A single phenylalanine stood out among the residues of this site on the archaeal exosome complex component Rrp4. It lay on a strand, in a surface that also took in loops and helices rich in lysine and arginine. The starting binder was a helical miniprotein of 67 residues.

Target sequence: MPERKTVVPGELIGRDKKAGENTYRDGDSVYASVYGFKNDKGREVEVLPIRSSYIPNEGDKVIGIVTDVNFNCWYLDINSPYDARLPISLHPEYIETGDLEQHLRIDDAVIVEVTEVDKEKNVSAKMDEKGLKKLESGRIIEISPPKVPRVIGKNASMISMLKRETNCDLYVGQNGRIWVSGSECRVNDAINAIKMIEKKSNISGLTDKIRNYLKEEEE

Starting binder: HRMTRREKPREIQREIEEAERRARERFDELFLKLPDELVKEFVELYNERGLDFEEGIELLEEMLAAQ

This is the structural model for those sequences.
């Protein structure tokens, strides 16, 4: 019988069927290759992917990870199908050509602002304004980018509560990356709370329950 | 027996997990009823809007009601 449901990579989704998009076959069995919705077409089964991709917009402030360095710019993974360029001239310190790796290396994390997204989806960023910086310590977690507003809350109420109750430094990138810094115990508490907020469902009083959870961790 | 500090966080996490399970079950029920010709449209909207299961239920209900 036809069946529709969410499936995870490696889940058996059919037998004796044609392996459609985003599936793989092993003998008579067909498995999902990605997270998504199973779509059973009768003689064929496919998976329609579920994606939480960040799409860059000018003015967005995001957390990027350096993926490459050339003579005059860094390339950043910004949790998007499109990488961003950070030109040497938009770094806060003067840097001579050839000295880029003394300031940012592959795998370094940075807070940057998207300055341009052109018609061909070339993304440019800057780091030369207050609040844009290299992240030297702390932890970075990822949430689904469309869920960022849940973590900020109306009038920044949720993020303010998280900062206050955990005494952690927190930065929420619009690309779904969140930087958390503080004592190890409180960082773990903040991360747990953020993940609960991301998965918010119809639980009455979730904000109050999280606040109470965070206060009790101070014992 | 008084609940320990560790037991309270697990209760909240368990509540969230149960709510997610119920939402997924309800989502799957509605998704099964969606006409085949609307499935790809639904998935496109789901991904474009960054929905979760609860928000997806609302969209499914709207699309089914328009039938």
């Amino acid at each position: 019988m036809p069946e529709r449901k969410t499936v995870v990579p490696g889940e058996l989704i059919g037998r004796d069927k044609k392996a459609g998009e985003n599936t793989y076959r092993d003998g008579d069995s067909v498995y999902a290759s990605v997270y998504g919705f199973k779509n059973d077409k009768g003689r064929e089964v496919e998976v329609l992917p579920i994606r939480s991709s960040y799409i860059p917009n000018e003015g967005d402030k995001v957390i990027g990870i350096v993926t490459d360095v050339n003579f005059n710019c860094w390339y950043l993974d910004i949790n998007s199908p499109y990488d961003a360029r950070l030109p040497i001239s938009l770094h806060p310190e003067y840097i001579e050509t050839g000295d880029l790796e003394q300031h940012l290396r592959i795998d370094d994390a940075v807070i940057v602002e998207v300055t341009e997204v052109d018609k061909e989806k070339n993304v440019s960023a800057k780091m030369d304004e207050k609040g844009l910086k290299k992240l030297e310590s702390g932890r970075i977690i990822e949430i689904s980018p469309p869920k960022v507003p849940r973590v900020i809350g109306k009038n920044a109420s949720m993020i303010s509560m998280l900062k206050r109750e955990t005494n952690c430094d927190l930065y929420v990138g619009q690309n779904g990356r969140i930087w958390v810094s503080g004592s190890e115990c409180r960082v773990n508490d903040a991360i747990n709370a953020i993940k609960m907020i991301e998965k918010k469902s119809n639980i009455s009083g979730l904000t109050d329950k999280i606040r109470n959870y965070l206060k009790e961790e101070e014992e | 027996h008084r609940m320990t500090r560790r037991e309270k966080p697990r209760e909240i996490q368990r509540e969230i997990e149960e709510a997610e399970r119920r939402a997924r079950e309800r989502f799957d029920e509605l998704f099964l009823k969606l006409p085949d010709e609307l499935v790809k449209e639904f998935v496109e909207l789901y991904n474009e809007r960054g929905l979760d299961f609860e928000e997806g239920i609302e969209l499914l209900e709207e699309m089914l009601a328009a039938q």

All structures and binding effects described here were predicted by a model, and none is an experimental finding. Each round was compared with the parent sequence, the best design up to that point.

## Round 1: E15M+L51K

The paired substitution E15M+L51K was predicted to be deleterious. It removed an acid from the binder's first helix and put a positive charge in a loop. Neither design could be placed reliably on the target, so contacts offered no explanation.

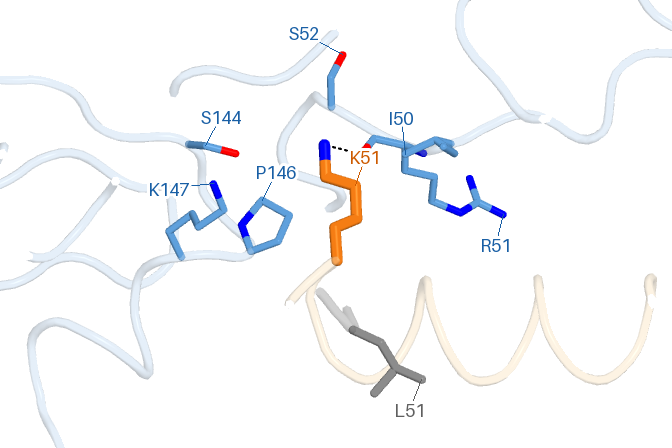
Binder substitution L51K, with the old side chain in gray, the new one in orange and target residues, including I50, R51 and K147, in blue. Here and below, any dashes link polar atoms that lie close in one sampled model; some don't hold up in repeat predictions, and the text doesn't count them.

## Round 2: E54I

In the third helix, E54I was predicted to be neutral. The isoleucine lay against target loop residues S201 and N202, whereas the parent sequence had no dependable placement. That contact brought no advantage, and the substitution was not kept.

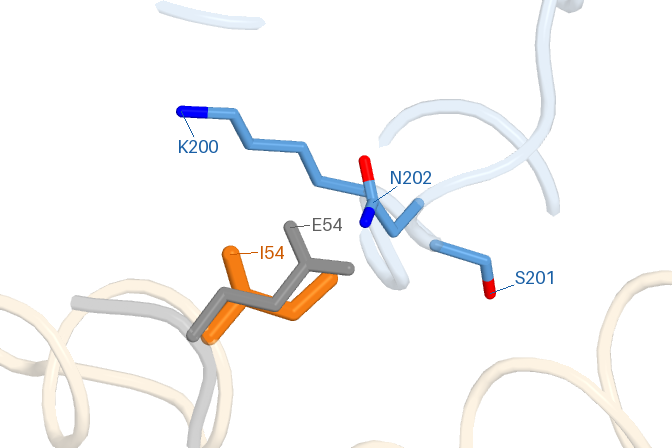
E54I beside target K200, S201 and N202.

## Round 3: K8R

The prediction for K8R was also neutral. Arginine preserved the positive charge at this first-helix position, and the binder's placement remained uncertain.

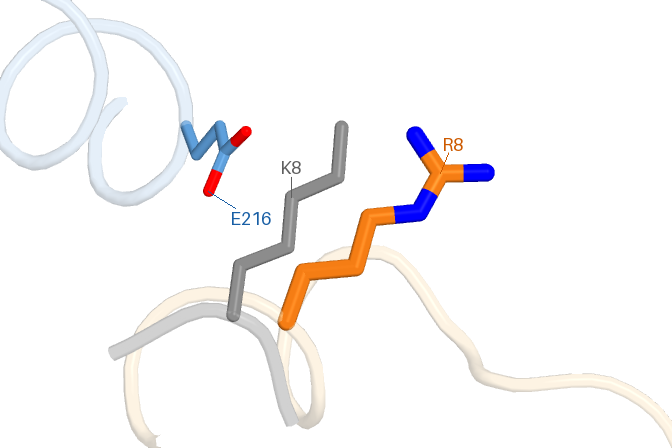
K8R with target E216.

## Round 4: D52L

D52L was predicted to be harmful. A loop carboxylate gave way to a hydrophobic side chain, but without a reliable complex for either design, the cause could not be traced.

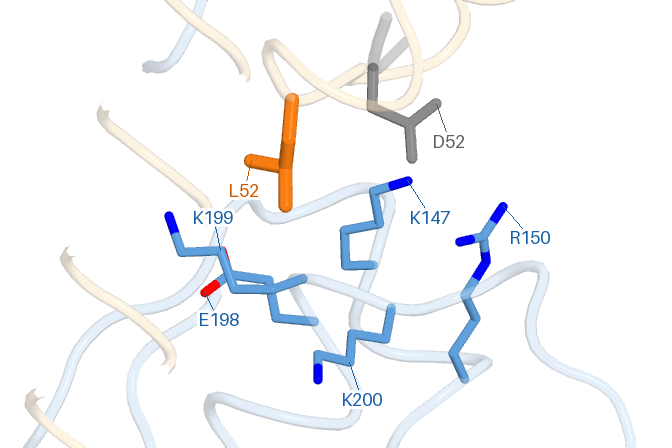
D52L with target residues including K147 and R150.

## Round 5: E15S

A deleterious effect was predicted for E15S. Serine favors helices less than glutamate does, which may have mattered, but there were no trustworthy contacts to compare. The starting binder remained the parent sequence.

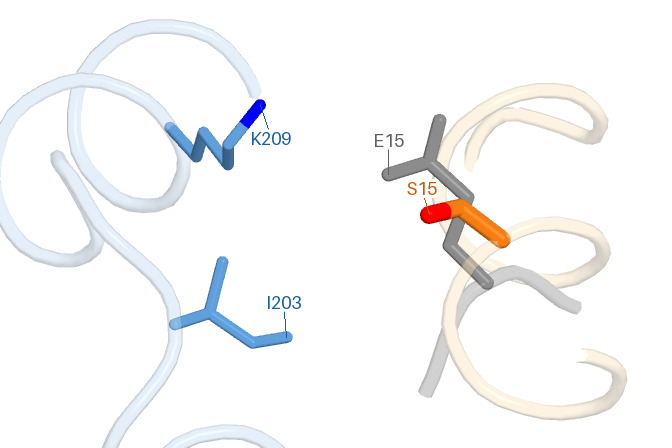
E15S near target I203 and K209.

## Round 6: P9L

P9L was predicted to be strongly beneficial and was carried forward. The binder now took up a defined position, with L9 in its first helix resting against target N192, M196 and Y213. Leucine probably helped in two ways: it offered a larger nonpolar surface to this helical patch, and it supplied the backbone amide hydrogen that proline lacks.

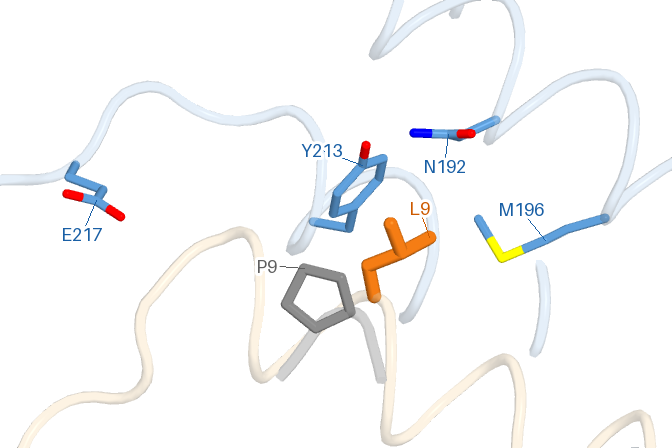
P9L with target N192, M196, Y213 and E217.

## Round 7: F27L

Further along the first helix, F27L was predicted to be helpful and joined the parent sequence. The phenylalanine had leaned on target F37, while leucine only grazed F37 and T6. Binder F53 also lost touch with T6, but binder D28 gained contacts with target K5 and T6, including a hydrogen bond to the T6 backbone. The smaller side chain may have let the helix settle against that strand.

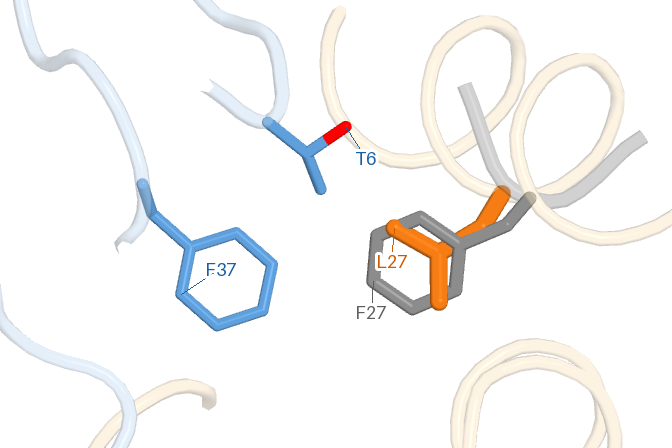
F27L beside target T6 and F37.

## Round 8: E15R

The charge reversal E15R was predicted to be harmless, though not helpful, and was not retained. It replaced a salt bridge to target K209 with a close approach of like charges. New contacts may have compensated: the arginine met target I203, and binder K8 paired with target E216 as it let go of N212.

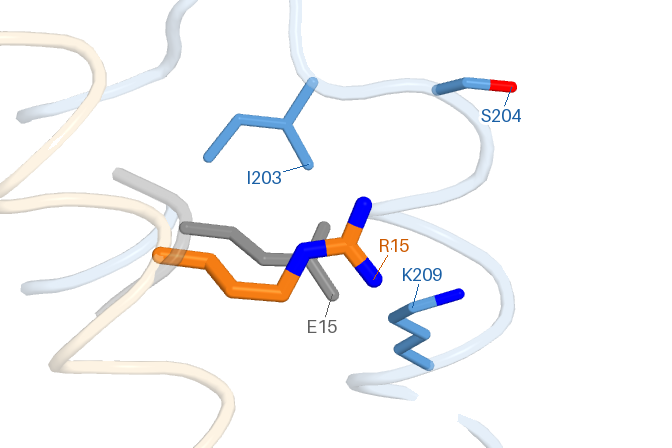
E15R with target I203, S204 and K209.

## Round 9: E15D

E15D was predicted to be neutral. The shorter acid still reached target K209, and the loss of a salt bridge between binder R5 and target D189 carried no evident cost. The parent sequence kept glutamate.

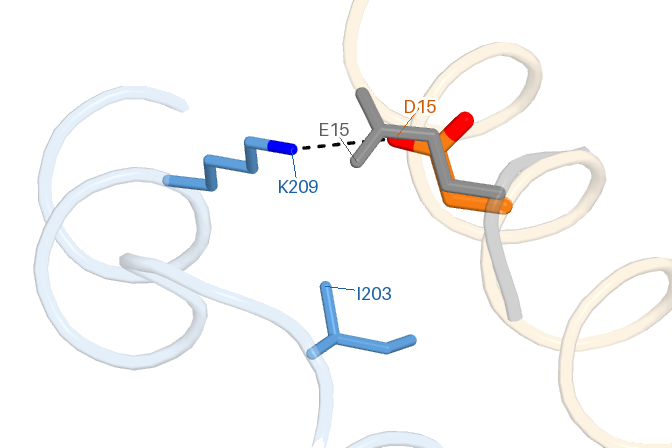
E15D near target I203 and K209.

## Round 10: F42R

In the second helix, F42R was predicted to be severely deleterious. Binder F42 had rested against target F37, and with arginine the design no longer had a reliable placement. Putting a charge into this aromatic contact probably disrupted the interface, the binder's own fold, or both.

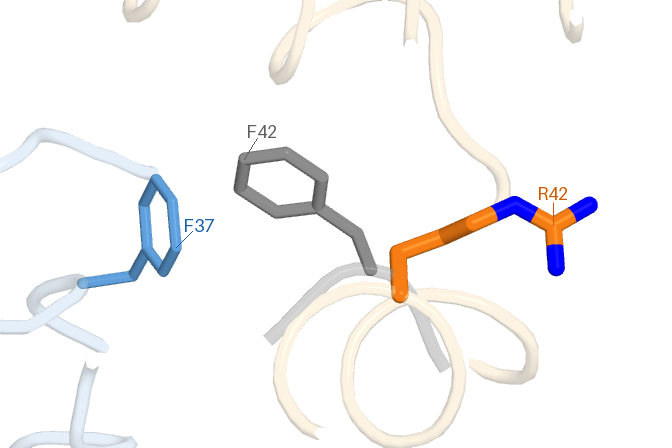
F42R beside target F37.

## Round 11: D28E+K40Y

Together, D28E+K40Y were predicted to be beneficial, and both entered the parent sequence. E28 kept the aspartate's hydrogen bonds to target T6 and its contact with K5. In the second helix, Y40 preserved the lysine's contact with target L48, lay against E46, and added hydrogen bonds to K41 and E46. Elsewhere, binder L27 closed on target F37 and binder R2 paired with target E217, while binder R24 and L32 lost hydrogen bonds. Tyrosine's ring and hydroxyl plausibly suited this mixed surface, but neither substitution was tested alone.

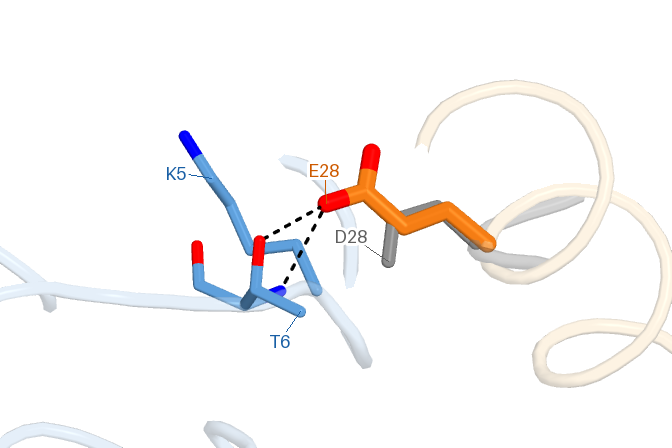
D28E with target K5 and T6.

## Round 12: N47T

N47T was predicted to be very harmful. From the second helix, asparagine had formed hydrogen bonds to the backbone of target P49 and R51. Threonine instead pressed against F37, P49 and I50, with a main-chain hydrogen bond to R51. The added packing apparently could not replace an amide matched to the target's exposed backbone.

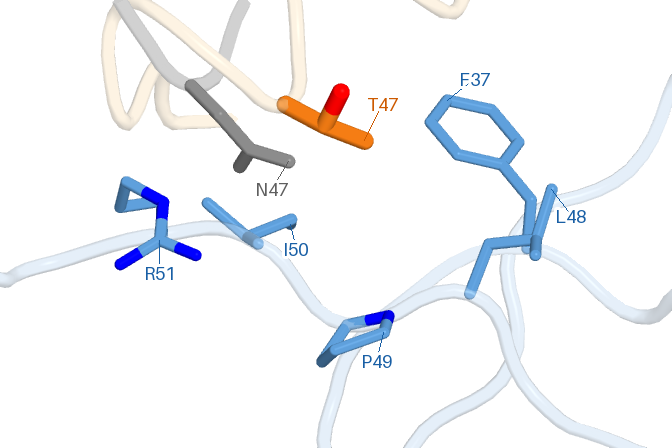
N47T with target F37, L48, P49, I50 and R51.

## Round 13: D36H

A neutral result was predicted for D36H, which was not kept. The second-helix aspartate had formed a salt bridge with target R4, which histidine scarcely reached. That pair seemed dispensable, as did the one between binder R2 and target E217, which also disappeared.

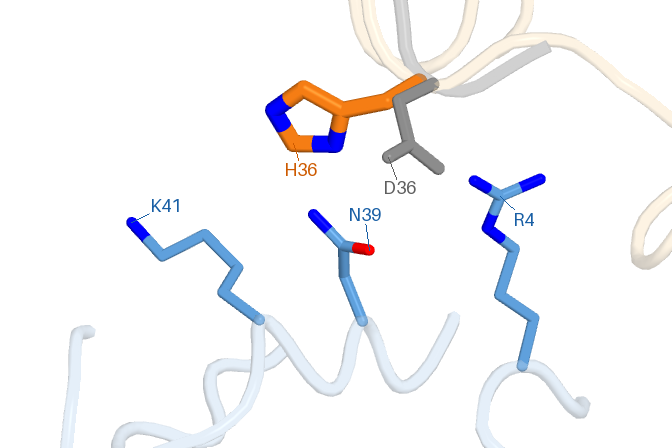
D36H near target R4, N39 and K41.

## Round 14: K8A

K8A was predicted to be harmless but offered no gain. Lysine had touched target N212 and Y213, and alanine still met Y213, suggesting that the long charged side chain added little. The parent sequence was unchanged.

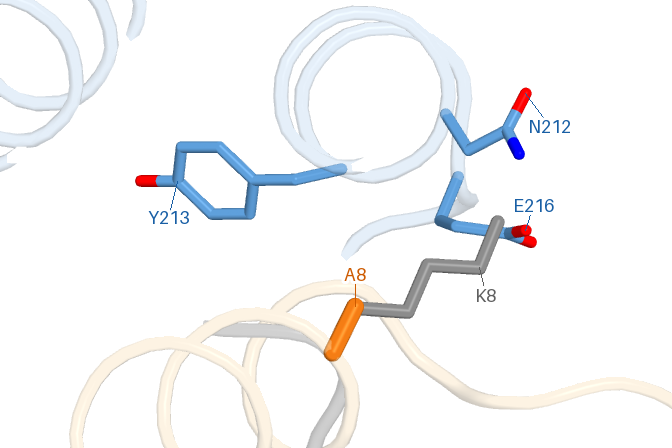
K8A with target N212, Y213 and E216.

## Round 15: E54T

For E54T, too, the predicted effect was neutral, and glutamate stayed. Both side chains merely brushed target N202, consistent with a tolerant position at the rim of the interface.

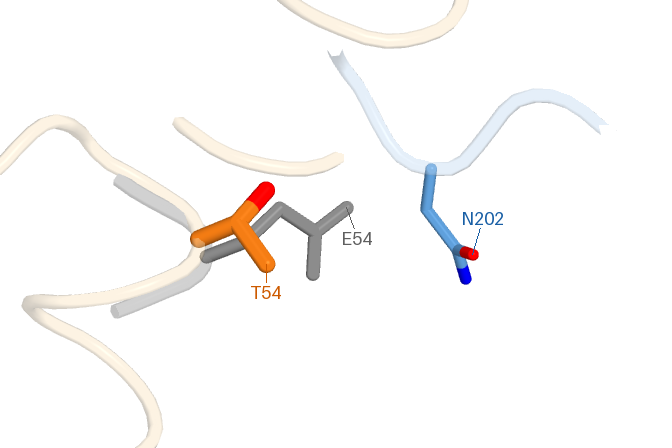
E54T beside target N202.

## Round 16: L9P

The reversion L9P was predicted to be deleterious. Proline still touched target Y213 but gave up N192 and M196, and binder R5 lost contacts with Y213. This supported the inference that leucine secured that end of the first helix.

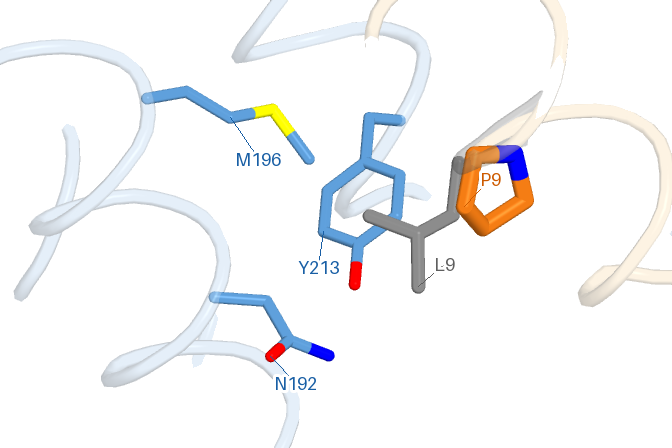
L9P with target N192, M196 and Y213.

## Round 17: R49V

At the end of the second helix, R49V was predicted to be harmful. The contacts did not explain why: both side chains only skimmed target P146, and the same shifts elsewhere had accompanied the neutral E54T.

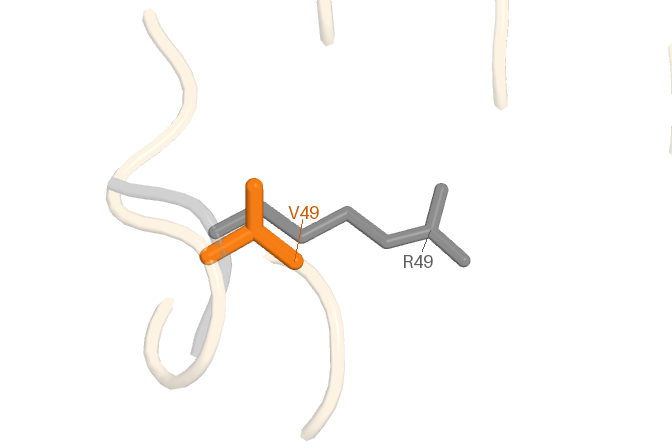
R49V, with no target residue close enough to be drawn.

## Round 18: E15Q+I16D

The combination E15Q+I16D was predicted to be strongly deleterious. Glutamine lost the salt bridge to target K209. Binder I16 had nestled against target M196, K199 and I203, whereas aspartate paired with K200, and binder L9 also lost its contact with M196. A carboxylate facing a largely nonpolar patch was a plausible cause, although the two substitutions were not separated.

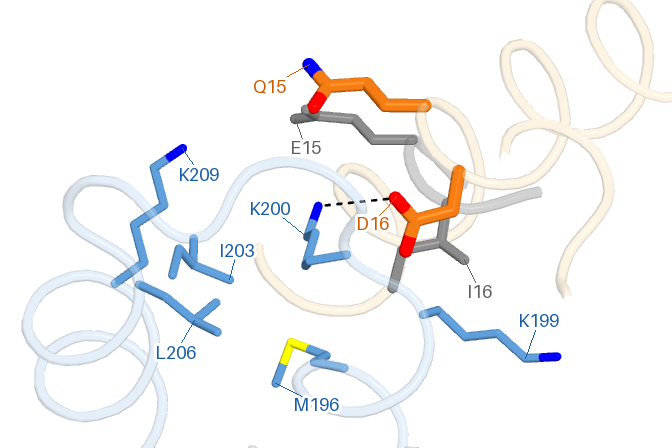
E15Q+I16D with target residues including M196, K200, I203 and K209.

## The resulting design

The best design carried P9L+F27L+D28E+K40Y. Together these substitutions were predicted to be highly beneficial relative to the start, and the interface was modelled with confidence.

Final binder: HRMTRREKLREIQREIEEAERRARERLEELFLKLPDELVYEFVELYNERGLDFEEGIELLEEMLAAQ

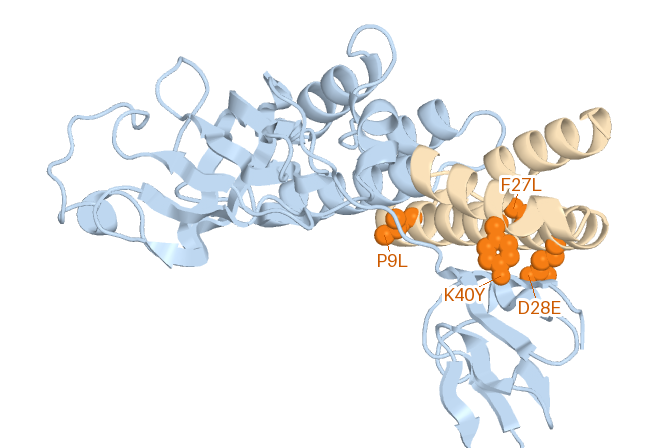
The whole final complex, with the target in pale blue, the binder in pale orange and the side chains changed by P9L+F27L+D28E+K40Y as orange spheres.

The predictions favored a binder that covered two nonpolar patches. On the helical patch around target M196 and Y213, they favored aliphatic side chains: leucine at binder position 9, probably isoleucine at 16, and the untested I12 between them. Around target F37, they preferred phenylalanine to arginine at binder position 42, but the smaller leucine to phenylalanine at 27.

Among polar contacts, they favored an asparagine at binder position 47 facing the target backbone, and E28 together with Y40 along the target's strands. Binder D52 and E55 formed salt bridges with target K147 and R150 in the final model, making acids a reasonable choice there. Binder positions 8, 36 and 54 tolerated the changes tried, and position 15 accepted arginine or aspartate, though serine had fared worse in the starting binder. The predictions argued against proline at 9, threonine at 47, valine at 49, leucine at 52, and new charges within either nonpolar patch.